Interviewer: The target is an HTH iclR-type domain-containing protein from Rathayibacter.

Target sequence: MRVPKFAAPSQDRDWDDDAEAARQAFAVPARLAVLLMLRDAGEPILRTQIMESTGLNADTVHRTLTFLEGLGIVEANLPRAMWPGRSVMWRVNHDRYQAVLDAFMRRIT

Starting binder: MSEKEEKKEKEVLEELEKAFKKYENSEAAVLYAAGKVQSVYKDGELSDESAKRLLKIILEYLEKNQ

In silico complex, binder last:
């Protein structure tokens, strides 16, 4: 494994922001479950569909989606300002997902 | 501390082996396992060598299941 001596991420070429985002997304079972379910869905889906597919409760799904959105890995189909009164659907940002996955795989191989 | 790190390495390995059995999707198992190792390493609870050994095990699992 090419994991150098741990240092601040800015000092380690193999530990960049994308690899850190991947670590945070993959190392928590709820995050990984929601992420992979959305990736494999192939279309935007509702929070309630995420709940049904993963078995996770509403608070967990909300916090998970918010966290993954903050990493740029998942996206709502509407800007947050437009959420009131509308059905918000979620999808993976596939380019961003691939970038974090590539950085993550580069670090472990 | 070396004995503490060896105990932690064993604990993490047991979690990886459970993940390999639990996840139907070997890709999910690998992503979770590698993420877990990196998390424990980032927290300072694994030596460089322990992290390398654990990641090697994960990569061997990936090779066998592709």
């Amino acid at each position: 494994m090419r994991v150098p001596k741990f240092a601040a991420p800015s000092q380690d070429r193999d530990w960049d922001d994308d690899a850190e985002a991947a670590r945070q997304a993959f190392a928590v079972p709820a995050r990984l479950a929601v992420l992979l379910m959305l990736r494999d869905a192939g279309e935007p889906i509702l929070r309630t569909q995420i709940m049904e597919s993963t078995g996770l409760n509403a608070d967990t799904v909300h916090r998970t989606l918010t966290f993954l959105e903050g990493l740029g890995i998942v996206e709502a189909n509407l800007p947050r300002a437009m959420w009131p009164g509308r059905s918000v659907m979620w999808r993976v940002n596939h380019d961003r997902y691939q970038a974090v996955l590539d950085a993550f795989m580069r670090r472990i191989t | 501390m070396s004995e503490k790190e060896e105990k932690k390495e064993k604990e993490v390995l047991e979690e990886l082996e459970k993940a390999f059995k639990k996840y139907e999707n070997s890709e999910a198992a690998v992503l979770y396992a590698a993420g877990k190792v990196q998390s424990v390493y980032k927290d300072g609870e694994l030596s460089d060598e322990s992290a390398k050994r654990l990641l090697k095990i994960i990569l061997e699992y990936l090779e066998k299941n592709q």

Designer: All structures and binding outcomes here are computed predictions, with nothing measured in an assay.

Interviewer: How does Y23F, in a binder loop, alter the way the binder recognises the target?

Designer: Predicted recognition worsens. The binder's Tyr23 grazes the target's Pro29 and Leu32, while phenylalanine grazes only Leu32. The binder's Gln38 also loses contact with target Arg107. The tyrosine hydroxyl may help position the loop, though such light contacts leave the cause uncertain. The starting binder remains the working design.

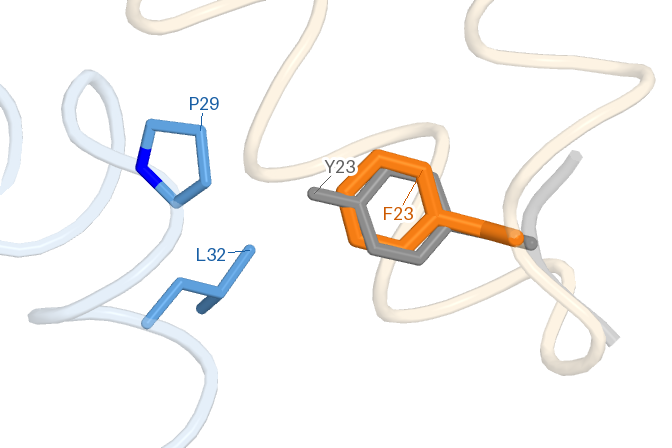
Y23F beside target Pro29 and Leu32, with the old side chain gray, the new one orange and target residues blue. The close-ups each come from a single predicted structure, whose polar contacts are dashed; some don't hold up in repeat predictions, and the text doesn't count them.

Interviewer: Is the binder improved by G35A, in its second helix?

Designer: It appears so; predicted binding improves. Gly35 only skims the target's Arg23, Phe26, Ala27 and Phe104, whereas alanine rests against all of them, although binder Lys42 loses contact with Arg23. The added methyl probably fills a small hollow, and alanine also suits a helix better than glycine. G35A joins the working design.

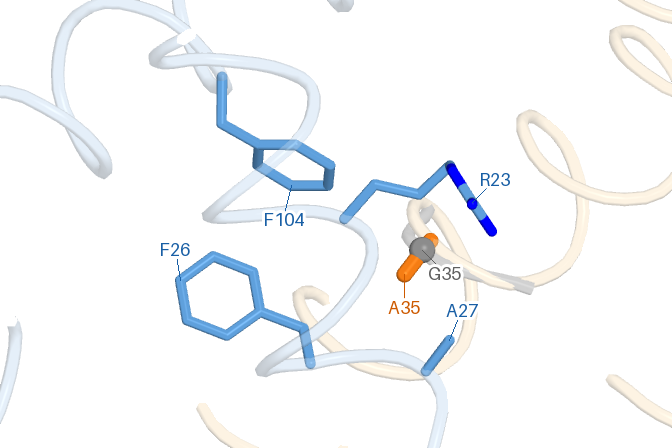
G35A with target Arg23, Phe26, Ala27 and Phe104.

Interviewer: Suppose E27R is introduced into the same helix. What happens to binding?

Designer: It is expected to weaken. The binder's Glu27 forms a salt bridge with target Arg39, while arginine merely brushes target Leu101. Replacing a complementary charge with a like one is the likely cost, even though binder Lys42 regains target Arg23. Glu27 stays.

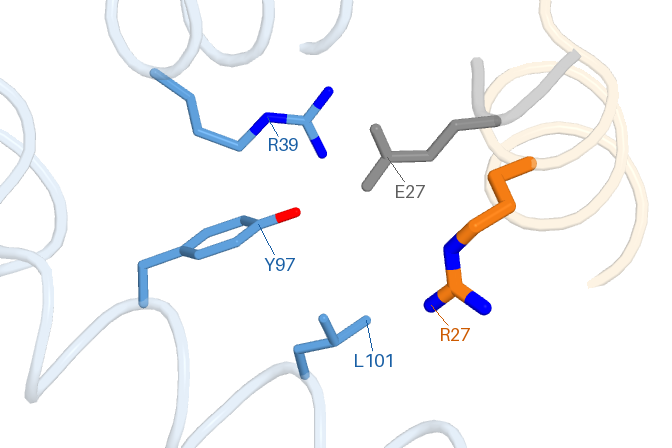
E27R with target Arg39, Tyr97 and Leu101.

Interviewer: Predict the consequence of Q38Y, also in the second helix, for target engagement.

Designer: Predicted engagement is weaker. Both glutamine and tyrosine lie against target Arg23, but the binder's Leu59 loses contact with target Ile108. The larger ring may shift how the helices sit. The change is dropped.

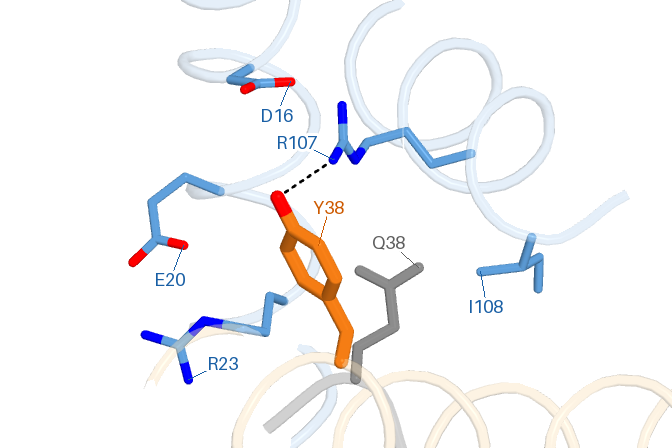
Q38Y with target Asp16, Glu20, Arg23, Arg107 and Ile108.

Interviewer: Do S39T in the second helix and L62R in the third together make the association less stable?

Designer: No, the modelled association becomes more stable. Thr39 keeps serine's hydrogen bond to target Arg23 and adds a methyl group. Leu62 has no lasting target contact, but the longer Arg62 reaches target Met105. Binder Lys42 also returns to Arg23. The wider interface may help, but this trial cannot divide the credit. Both changes enter the working design.

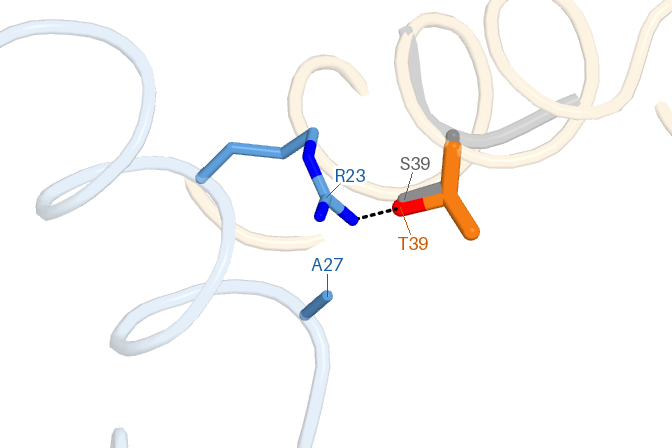
S39T with target Arg23 and Ala27.

Interviewer: How does E6K, in the binder's first helix, alter recognition?

Designer: Predicted recognition is essentially unchanged. Neither glutamate nor lysine holds a contact with the target here, which probably explains why reversing the charge matters little. Glu6 stays.

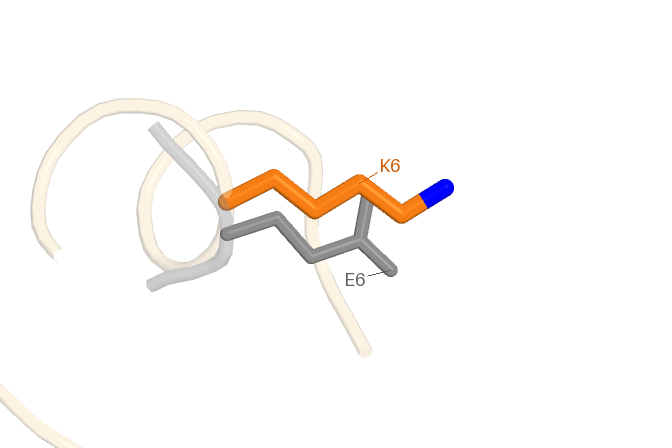
E6K, with no target residue near enough to draw.

Interviewer: Is the binder improved by Q38V?

Designer: It appears not; predicted binding worsens. In the working design, Gln38 now lies against target Arg23 and Phe104. Valine keeps Arg23 but exchanges Phe104 for target Phe6. The binder's Leu31 and Ala35 also lose Phe104, and its Ala34 loses target Ile108. The short, branched side chain may reseat the helix, though these shifts alone do not establish the cause. Gln38 stays.

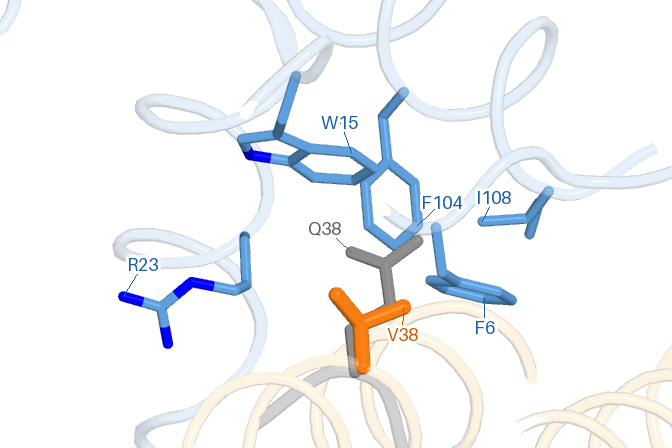
Q38V, with the old binder overlaid on the new pose, beside target Phe6, Trp15, Arg23, Phe104 and Ile108.

Interviewer: Suppose K22G goes into the binder's first helix. What happens to binding?

Designer: Little change is predicted. Neither lysine nor glycine engages the target consistently. Glycine can loosen a helix, but no penalty shows here. The working design keeps Lys22.

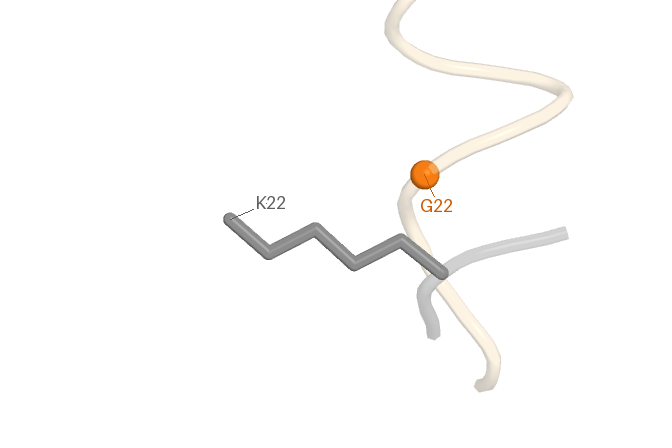
K22G, with no target residue close enough to show.

Interviewer: What do you predict for engagement with A35G and Q38V together?

Designer: Computed engagement is about the same. Gly35 only skims the target's Arg23, Phe26, Ala27 and Phe104, where alanine sits snugly, while Val38 retains glutamine's contacts with Arg23 and Phe104. Binder Leu31 loses Phe104 and binder Ala34 loses target Ile108, but the binder's Tyr41 and Leu55 both gain target Phe6.

Earlier trials count against each change separately, so their effects do not seem to add up. The new packing around Phe6 may compensate. Neither change is kept.

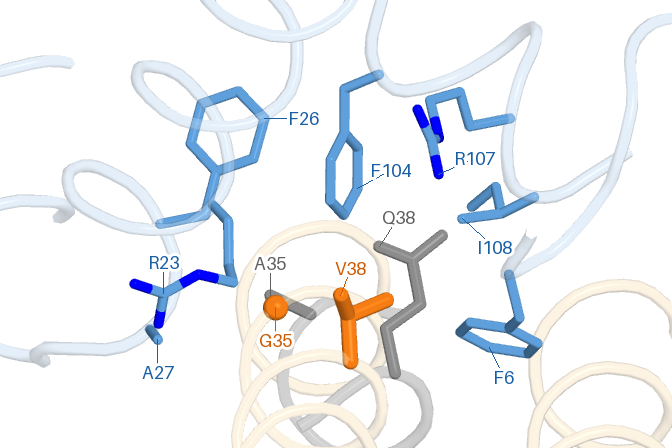
A35G and Q38V with target Phe6, Arg23, Phe26, Ala27, Phe104, Arg107 and Ile108.

Interviewer: Does D43N, in the binder's second helix, make the association less stable?

Designer: No, predicted stability is about the same. Neither aspartate nor asparagine has a persistent partner on the target, so this negative charge seems dispensable. Asp43 stays.

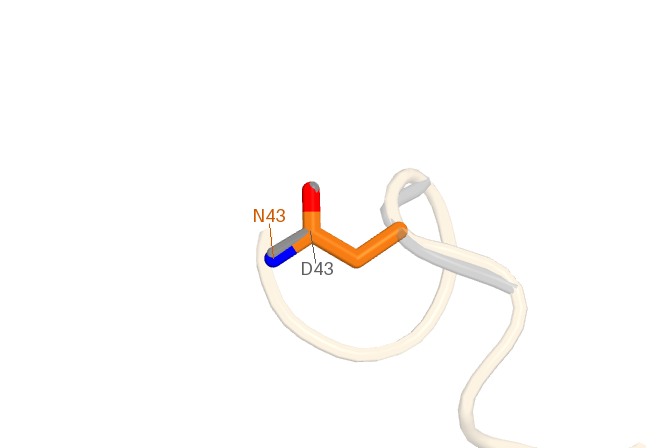
D43N, with the old binder overlaid on the new pose and no target residue near enough to draw.

Interviewer: How does L31V, in that same helix, alter recognition?

Designer: Recognition is predicted to worsen. The binder's Leu31 sits against the target's hydrophobic Phe26, Leu32 and Phe104. Valine has the same partners, so the contacts alone do not explain the decline. Being shorter, it may fill the patch less fully. Leu31 stays.

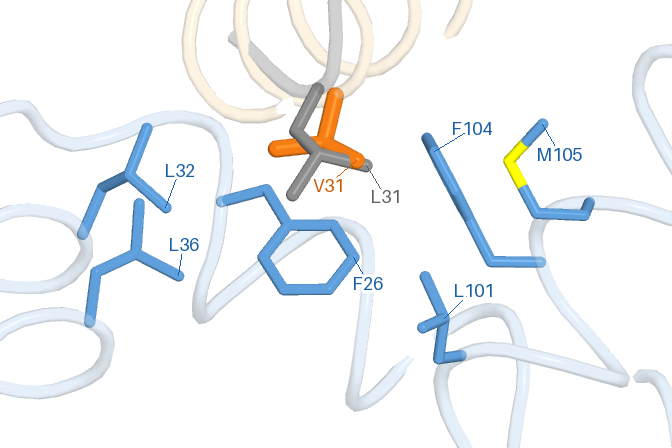
L31V with target Phe26, Leu32, Leu36, Leu101, Phe104 and Met105.

Interviewer: Is the binder improved by K42D, further along that helix?

Designer: It appears not; predicted binding hardly changes. Lys42 leans on target Arg23. Aspartate forms a salt bridge with it, but also sits near the target's negatively charged Glu20. Binder Leu31 and Ala35 lose target Phe104, and binder Ala34 loses target Ile108. The gain and the costs may cancel. Lys42 stays.

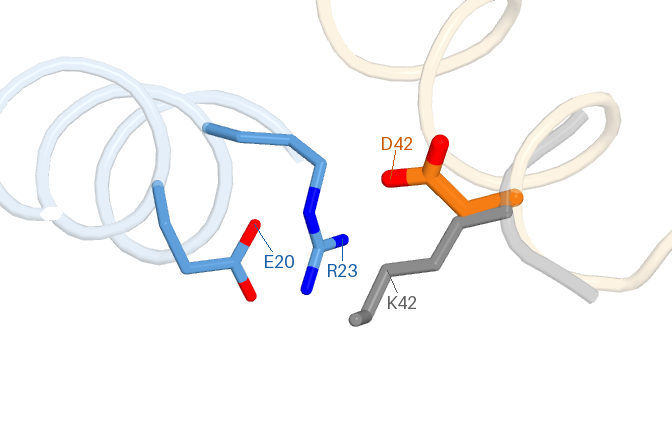
K42D with target Glu20 and Arg23.

Interviewer: Suppose A35M and K42D are introduced together. What happens to binding?

Designer: It is predicted to weaken sharply. The binder can no longer be placed reliably, so its new contacts are unknown. Since K42D alone makes little difference, suspicion falls on Met35, alone or in combination. Methionine probably overfills the space alanine occupies among target Arg23, Phe26, Ala27 and Phe104. Both changes are discarded.

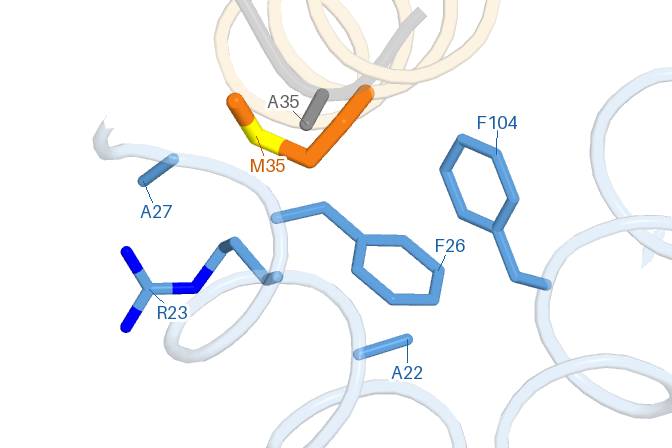
A35M with target Ala22, Arg23, Phe26, Ala27 and Phe104.

Interviewer: Predict the consequence for engagement of pairing K22G with D48E, in the binder's third helix.

Designer: No real change is expected. Neither position keeps a target contact before or after, and glutamate preserves aspartate's charge, so the interface probably feels little difference. The working design stands.

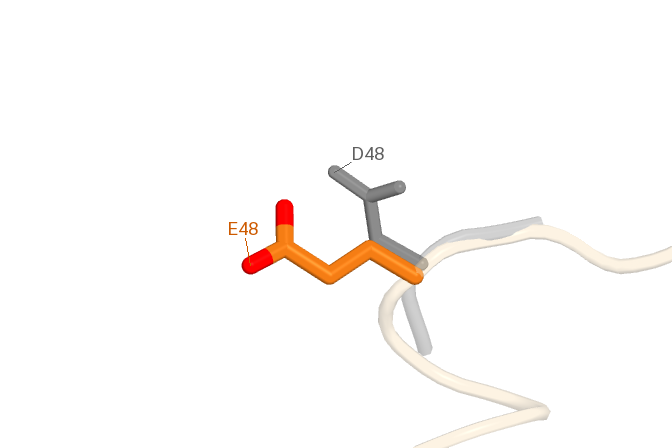
D48E, with no target residue within drawing range.

Interviewer: Does Y32F, in the binder's second helix, make the association less stable?

Designer: No, modelled stability is about the same. Both rings rest on target Ala27 and Pro29, suggesting that the ring does the work and the hydroxyl adds little. Tyr32 stays.

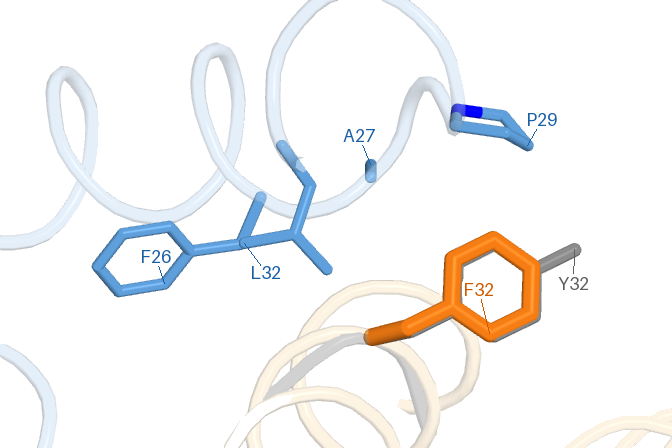
Y32F with target Phe26, Ala27, Pro29 and Leu32.

Interviewer: How does combining Q38V with the third-helix change A51I alter recognition?

Designer: Predicted recognition is about the same. Val38 keeps target Arg23 but trades target Phe104 for Trp15, and binder Tyr41 gains target Phe6. Binder Leu31 and Ala35 lose Phe104, and binder Ala34 loses target Ile108. Position 51 makes no lasting target contact as alanine or isoleucine, so it is unclear why the pair fares better than Q38V alone. Neither change is carried forward.

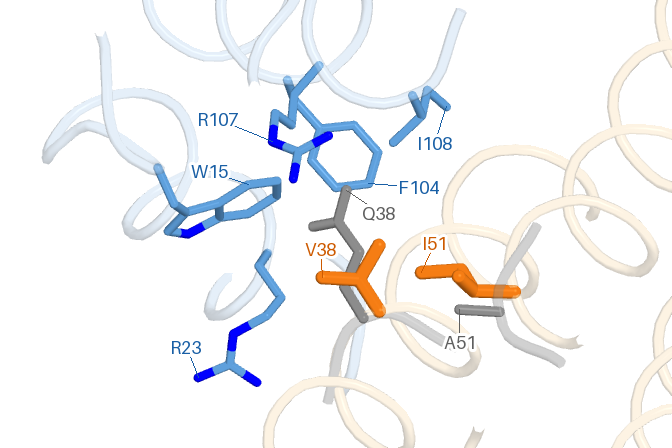
Q38V and A51I with target Trp15, Arg23, Phe104, Arg107 and Ile108.

Interviewer: Which design is best overall?

Designer: The working design carrying G35A, S39T and L62R. It is predicted to bind far better than the starting binder, and its interface is modelled with confidence.

Final sequence: MSEKEEKKEKEVLEELEKAFKKYENSEAAVLYAAAKVQTVYKDGELSDESAKRLLKIILEYREKNQ

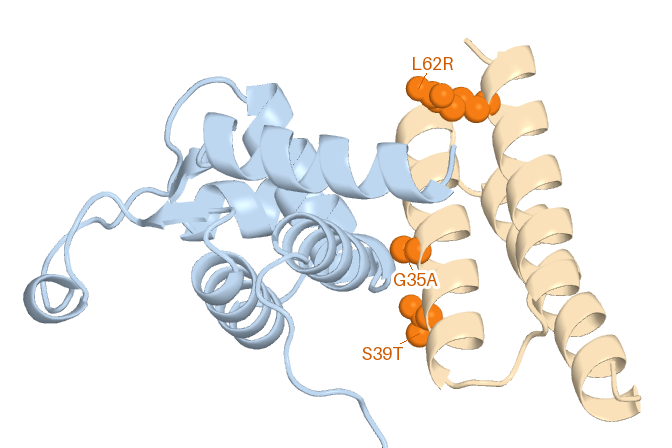
The whole final complex, with the target pale blue, the binder pale orange and side chains that differ from the start as orange spheres.

Interviewer: What does this target want from a binder?

Designer: The predictions favor a closely fitting second helix. That means leucine at binder position 31 against target Phe26, Leu32 and Phe104, an aromatic ring at 32 over target Ala27 and Pro29, and a small alanine at 35. Binder Ala34, Leu55 and Leu59 cover target Ile108, though no trial varies them.

Around that core, they favor binder Glu27 paired with target Arg39, Gln38 against target Arg23, and tyrosine at binder loop position 23. Binder Thr39, hydrogen-bonded to target Arg23, and Arg62, reaching target Met105, are favored as a pair. Changes away from the interface offer no predicted gain, nor does a salt bridge from binder position 42 that also brings like charges together.

In the binder, the predictions argue against removing the hydroxyl at 23, reversing the charge at 27, shortening 31, or placing tyrosine or valine at 38 as a lone change. The strongest warning, inferred from a paired change, is against bulk at 35.